The target is a YopX family protein from Brevibacillus.

Target sequence: MREIKFRAWDKEDKYMLDWEMIKIDVEYSLNQLLEMNRFDIMQFTGLYDMYANEVYESDVVKGHYWNAKGRNRIIGVVQYRGNQIVIAGVKQYQGIFVPLDPLCKVIGNIHENPDLLGV

Starting nanobody, numbered sequentially along the chain: QVQLVESGGGSVQAGGSLRLSCAASGSTFSILIIGWYRQAPGKQRELVAAIVPSDRTMYADFVKGRFTISRDNAKNTVYLQMNSLKPEDTAVYYCKATLVGIPAYDEDANYWGQGTQVTVSS

Backbone model:
Amino acid sequence: MREIKFRAWDKEDKYMLDWEMIKIDVEYSLNQLLEMNRFDIMQFTGLYDMYANEVYESDVVKGHYWNAKGRNRIIGVVQYRGNQIVIAGVKQYQGIFVPLDPLCKVIGNIHENPDLLGV
Amino acid sequence: QVQLVESGGGSVQAGGSLRLSCAASGSTFSILIIGWYRQAPGKQRELVAAIVPSDRTMYADFVKGRFTISRDNAKNTVYLQMNSLKPEDTAVYYCKATLVGIPAYDEDANYWGQGTQVTVSS
């Protein structure tokens, strides 16, 4: 059974709340966190990278895909696209969307590592 | 790198109080998220209380108004004041530091202390 959990980026104070902290937060419930513009809520994908790290929505990953030229590398942001979990390429990979692969490696996220996005 | 040293544990009778300290070194203290966790024999480690850089505090339901977490930036120390202690509070208490701005999976993002024993007798 897929575990349902979240993390929350506090845009005002600039830190990440993990699921354990969200569960015990007496000031803000999960529903309040979801409704407030102050927080960006990211869902656990239920998937793990090659080092058994949990992969969350908005993580930046090094991943792979296969085409007629063989195995290709991609760096991108983990997103939901419809009912699929994809890597949305950044920088030189912009415009490429591929399914999240189990041999990926989480290297950061859009909030704590914006430099990975090329902006 | 962050080094954490817990202290203040010990034995107390039910209804008593203890104050745990978590002294941090090796990083700018004011940017740490500090959490107190506890682990009783045969149980999983569980979050008790946390304090974030803006001094917002969080408490598990099972400590409802009995515990207070606080921070002293001049001493680079986080405290857990534990009042009205119960036998079920018996556990090893650990502090955990999380560096703000480093993803949780990074080996440099999270540090644990070695723990301090709290024993509450009836």
């Amino acid at each position: 059974m897929r575990e349902i959990k979240f993390r929350a980026w506090d845009k005002e104070d600039k830190y990440m709340l993990d699921w354990e902290m969200i569960k015990i937060d007496v000031e803000y419930s999960l529903n309040q966190l979801l409704e407030m513009n102050r927080f960006d809520i990211m869902q656990f994908t239920g998937l793990y990278d090659m080092y058994a790290n949990e992969v969350y929505e908005s993580d930046v990953v090094k991943g792979h895909y296969w085409n007629a030229k063989g195995r290709n590398r991609i760096i991108g942001v983990v997103q939901y696209r419809g009912n699929q979990i994809v890597i949305a390429g950044v920088k030189q990979y912009q415009g490429i969307f591929v399914p999240l692969d189990p041999l990926c490696k989480v290297i950061g996220n859009i909030h704590e590592n914006p430099d990975l996005l090329g902006v | 790198q962050v080094q954490l040293v817990e202290s203040g544990g010990g034995s107390v009778q039910a209804g008593g109080s203890l104050r745990l300290s978590c002294a941090a070194s090796g990083s700018t203290f004011s940017i740490l998220i500090i959490g107190w966790y506890r682990q009783a024999p045969g149980k999983q480690r569980e979050l008790v209380a946390a304090i974030v850089p803006s001094d917002r505090t969080m408490y598990a339901d099972f400590v409802k108004g009995r515990f207070t977490i606080s921070r002293d930036n001049a001493k680079n120390t986080v405290y857990l004041q534990m009042n009205s202690l119960k036998p079920e509070d018996t556990a090893v208490y650990y502090c955990k530091a999380t560096l703000v701005g480093i993803p949780a999976y990074d080996e440099d993002a999270n540090y644990w202390g070695q723990g301090t024993q709290v024993t509450v007798s009836s």

Nothing here is measured: all structures and effects on binding are computed predictions.

The first trial is Y105→I in the binder's CDR3, predicted to bind about as well as the starting design. The tyrosine lies against the target's N53 and strand residues V106, I107 and G108, and hydrogen-bonds to the backbone of I107 and G108. Isoleucine reaches only N53 and V106. The lost contacts have little apparent cost, but nothing is gained, so the starting design remains the incumbent, the best so far.

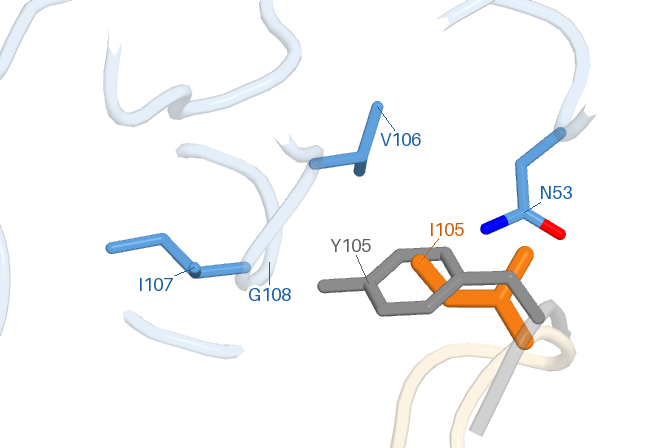
Y105→I beside target N53, V106, I107 and G108, with the old side chain gray, the new one orange and target residues blue. Here and below, any dashes link polar atoms that lie close in one sampled model; a bond that most other predictions lack is treated as absent in the text.

For Y105→F, predicted binding is higher. Phenylalanine covers the same target residues as tyrosine but makes no backbone hydrogen bonds. A hydroxyl must shed water to enter an interface, and here its bonds may not repay that cost. F105 is carried forward.

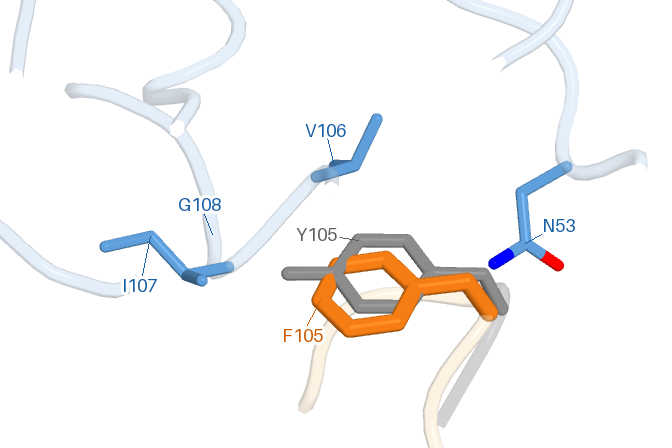
Y105→F with target N53, V106, I107 and G108.

With V52→T in CDR2, the modelled complex seems about as tightly bound. Threonine has roughly valine's shape, keeps its contact with target Y15 and adds a hydrogen bond to it. Meanwhile, binder R56 rests less closely against target E27. The changes may offset each other, and V52 stays.

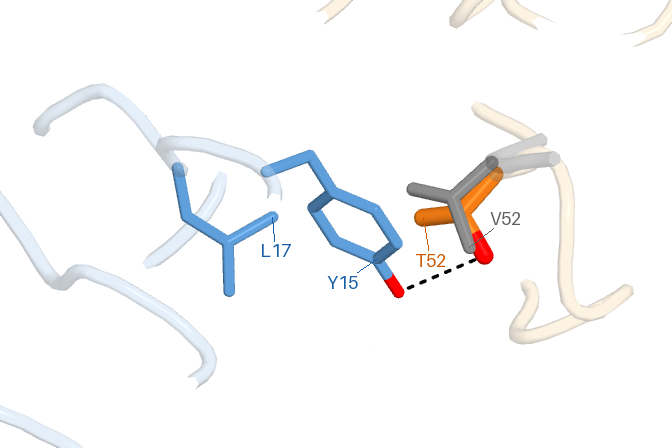
V52→T with target Y15 and L17.

As a variant of the incumbent, R56→E in CDR2 is predicted to be a far weaker binder. The arginine forms salt bridges with the target's D25 and E27 and leans on Y28. With glutamate, the binder cannot be placed reliably, so its new contacts are unknown. Repulsion from the acidic loop is a likely cause, and R56 is retained.

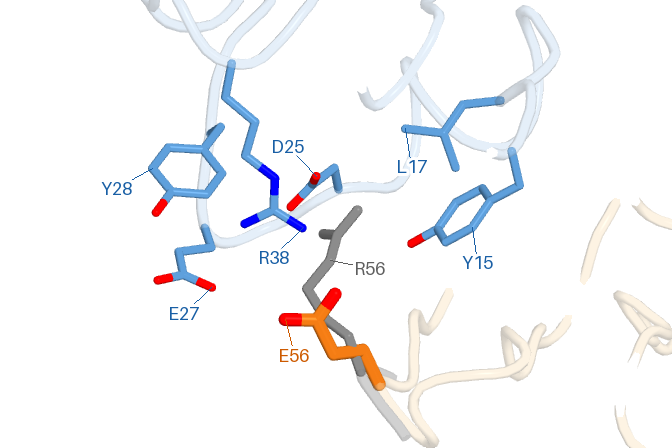
R56→E with target Y15, L17, D25, E27, Y28 and R38.

For P103→E in CDR3, computed binding is far lower. The proline sits against target E112 and N113, whereas the variant has no dependable binding geometry. Glutamate removes a ring that restrains the backbone and may bring a negative charge close to E112. Either could matter, and the replacement is dropped.

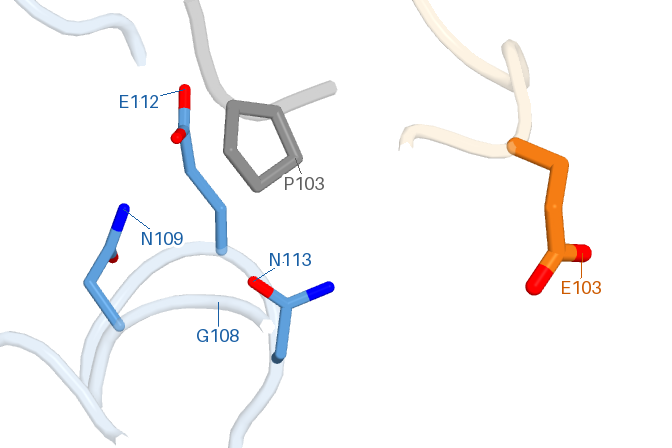
P103→E, with the variant laid onto the earlier design's pose, near target G108, N109, E112 and N113.

With G101→S, also in CDR3, the modelled complex seems far more loosely bound, and the binder's position becomes uncertain. The glycine only grazes target E112, so direct contact does not explain the loss. Glycine allows backbone angles that other residues resist, and the loop may need them. It stays.

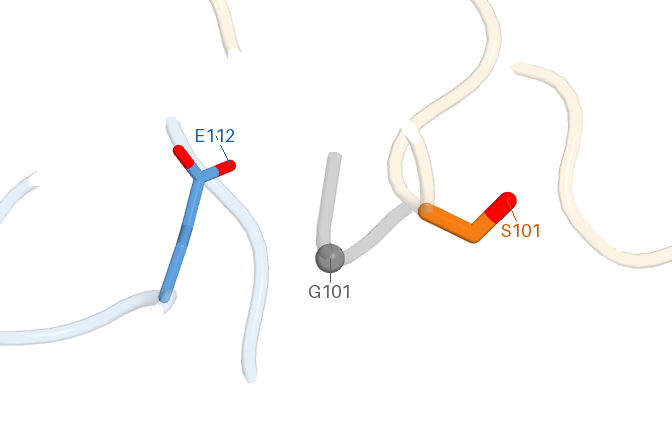
G101→S near target E112.

G101→K gives a variant predicted to bind more weakly than the incumbent. Lysine might seem a natural partner for target E112, yet it makes no lasting contact with the target. Binder V100 also leaves target Y15, and binder P103 leaves E112 and N113. This again suggests that a side chain here disturbs the loop, though it does not explain why serine fares worse. G101 is kept.

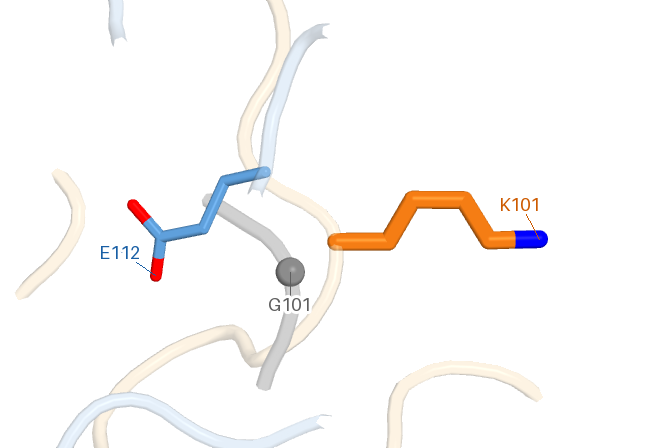
G101→K near target E112.

For Y59→L in CDR2, predicted binding is higher. The tyrosine only brushes target I24 and V26. With leucine, the backbone at this position hydrogen-bonds to that of I24, and binder T57 forms a similar bond with target V26, although binder R56 loses its salt bridge to target E27. Since the new bonds join main chains, leucine probably acts indirectly, letting this segment settle against the target. L59 joins the incumbent.

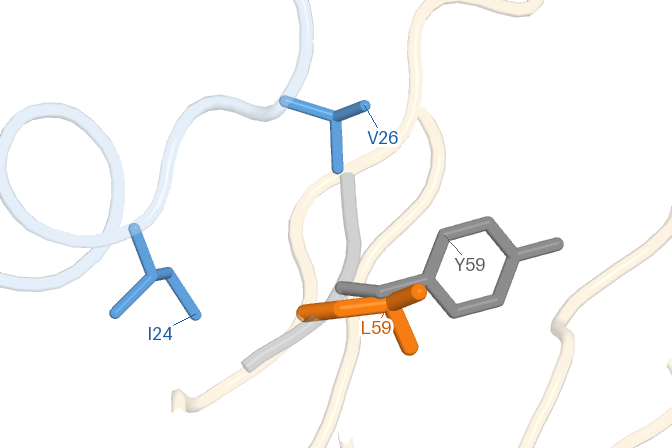
Y59→L with target I24 and V26.

With L59→D, the modelled complex seems more loosely bound. The new backbone bonds to target I24 and V26 disappear, and binder M58 loses contact with target L17. The salt bridge from binder R56 to target E27 returns but apparently does not compensate. Aspartate is poorly suited to an extended backbone, which may undo the pairing. L59 stays.

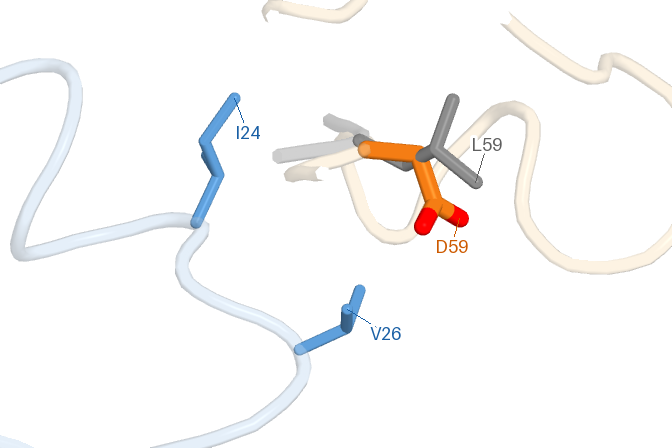
L59→D with target I24 and V26.

The F105→W variant is expected to be a weaker binder than the incumbent. Tryptophan still meets target V106 and I107 but loses phenylalanine's contact with G108. The larger ring may be unable to lie as closely along the strand, and it is not adopted.

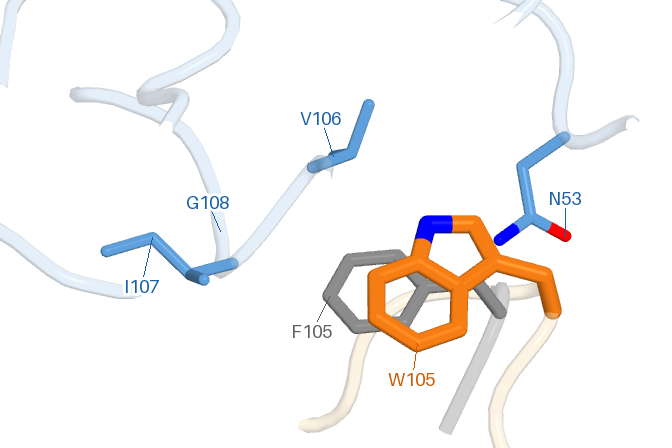
F105→W with target N53, V106, I107 and G108.

For S54→R in CDR2, computed binding is roughly steady. Serine's hydrogen bond to target D13 gives way to a salt bridge and closer packing with the same residue. The attraction may be offset by the cost of immobilizing a long side chain and stripping water from the charges. S54 remains.

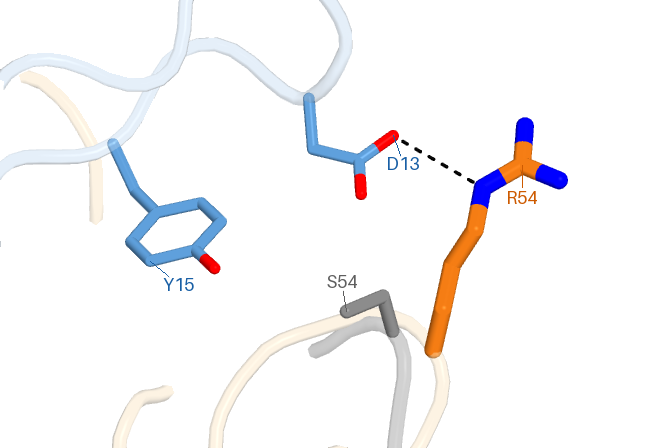
S54→R with target D13 and Y15.

With M58→F in CDR2, the modelled complex seems more tightly bound. Both side chains nestle among target L17, M21, I24 and D25, but a broad, rigid ring may fill this largely hydrophobic patch better than flexible methionine. Neighbors shift too: binder S54 gains a hydrogen bond to target Y15, binder P53 and R56 lose their contacts with Y15, and R56 regains its salt bridge to target E27. F58 is carried forward.

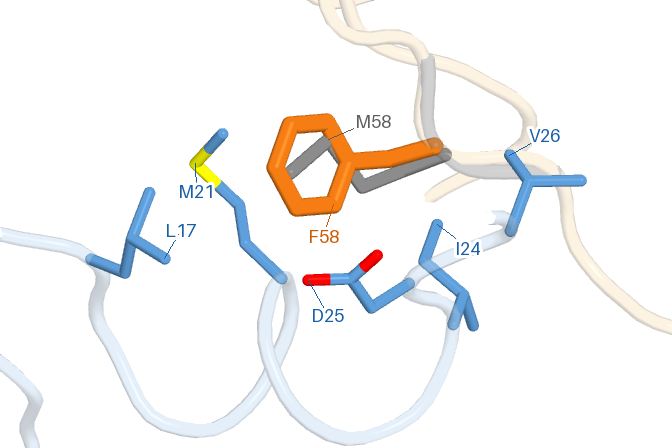
M58→F with target L17, M21, I24, D25 and V26.

As a variant of the incumbent, F105→N is predicted to bind more weakly. Asparagine touches target N53 and hydrogen-bonds to the backbone of V106, but gives up the ring's packing along V106 to G108. New contacts from binder P53 to target Y15 and from binder P103 to target G108 do not make up for it. Nonpolar coverage seems worth more here than a hydrogen bond, and F105 stays.

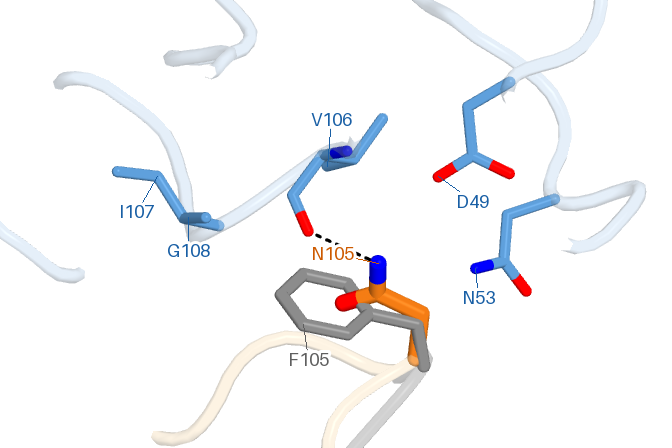
F105→N with target D49, N53, V106, I107 and G108.

For V52→T, now tried alongside L59 and F58, predicted binding is higher. As before, threonine keeps valine's contact with target Y15 and adds a hydrogen bond. This time binder P53 also returns to Y15, and no contact is lost elsewhere. The value of this replacement appears to depend on its surroundings, and T52 enters the incumbent.

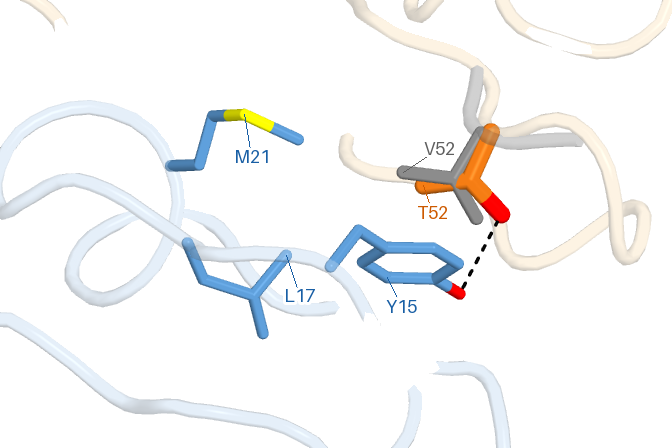
V52→T with target Y15, L17 and M21.

With R56→K, the modelled complex seems far more loosely bound. Lysine keeps the salt bridges to target D25 and E27, and avoids arginine's close approach to the like-charged target R38. However, it loses the contact with target Y28, and binder S54 packs less closely with target D13. Positive charge alone is evidently insufficient, and arginine's reach and flat guanidinium group may be what count. R56 is kept.

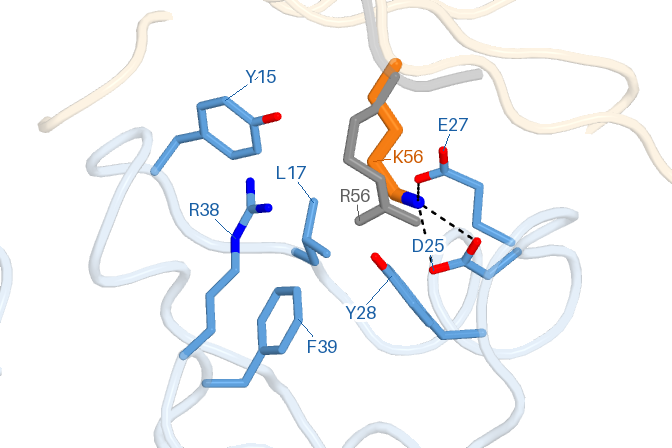
R56→K with target Y15, L17, D25, E27, Y28, R38 and F39.

The P103→Q variant is computed to be a weaker binder than the incumbent. Proline rests on target E112, while glutamine makes only a glancing contact with N113. Because a neutral replacement also loses ground, charge is unlikely to be the whole explanation for the glutamate result. Proline's shape and rigidity probably matter, and it stays.

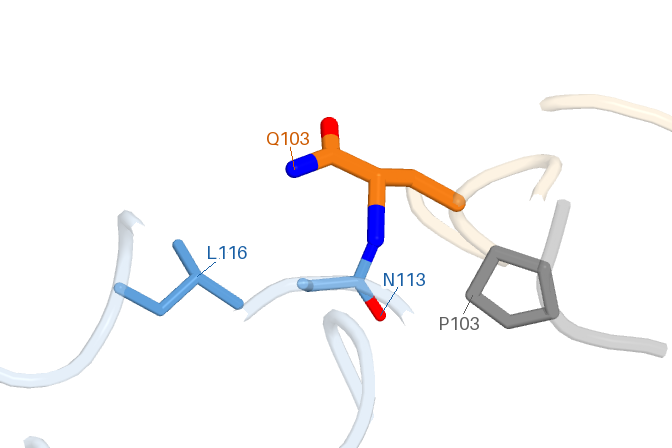
P103→Q, with the old binder laid onto the new pose, near target N113 and L116.

For I33→G in CDR1, predicted binding is far lower. Isoleucine lies against target Y15 and M21, whereas glycine scarcely reaches Y15. Binder T52 and S54 also lose their hydrogen bonds to Y15, and S54 loosens against target D13. The isoleucine seems both to supply hydrophobic contact and to support the polar contacts beside it. It is retained.

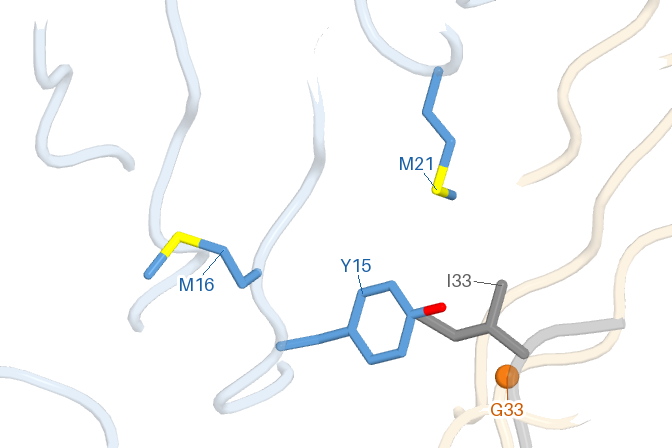
I33→G with target Y15, M16 and M21.

The best design overall carries V52→T, M58→F, Y59→L and Y105→F. It is predicted to bind far better than the start, with a confidently modelled interface.

Final sequence: QVQLVESGGGSVQAGGSLRLSCAASGSTFSILIIGWYRQAPGKQRELVAAITPSDRTFLADFVKGRFTISRDNAKNTVYLQMNSLKPEDTAVYYCKATLVGIPAFDEDANYWGQGTQVTVSS

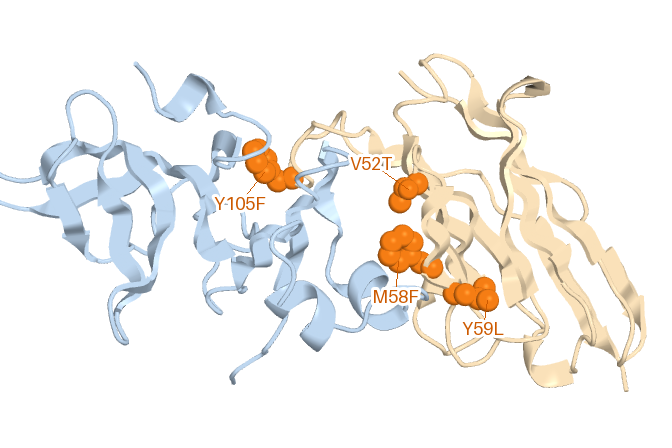
The final complex, with the target pale blue, the binder pale orange and the side chains that differ from the start as orange spheres.

The predictions favor a binder that covers the target's Y15, L17, M21 and I24 with nonpolar side chains: isoleucine at binder position 33 and phenylalanine at 58. Binder L47 in the framework, P53 and V100 also contact this surface, though none was varied. Small hydroxyl residues suit its edge, with binder T52 and S54 hydrogen-bonding to target Y15, while arginine at 54 adds no clear benefit. The target's D25, E27 and Y28 call for arginine at binder position 56, and leucine at 59 favors backbone pairing with target I24. In CDR3, the preference is for phenylalanine at 105 against the target's V106 to G108 strand, with G101 and P103 probably preserving the loop's shape.

The predictions argue against removing the binder's side chain at 33, adding one at 101 or replacing the proline at 103. They also disfavor glutamate or even lysine at 56, aspartate at 59, and an oversized ring or a small polar residue at 105.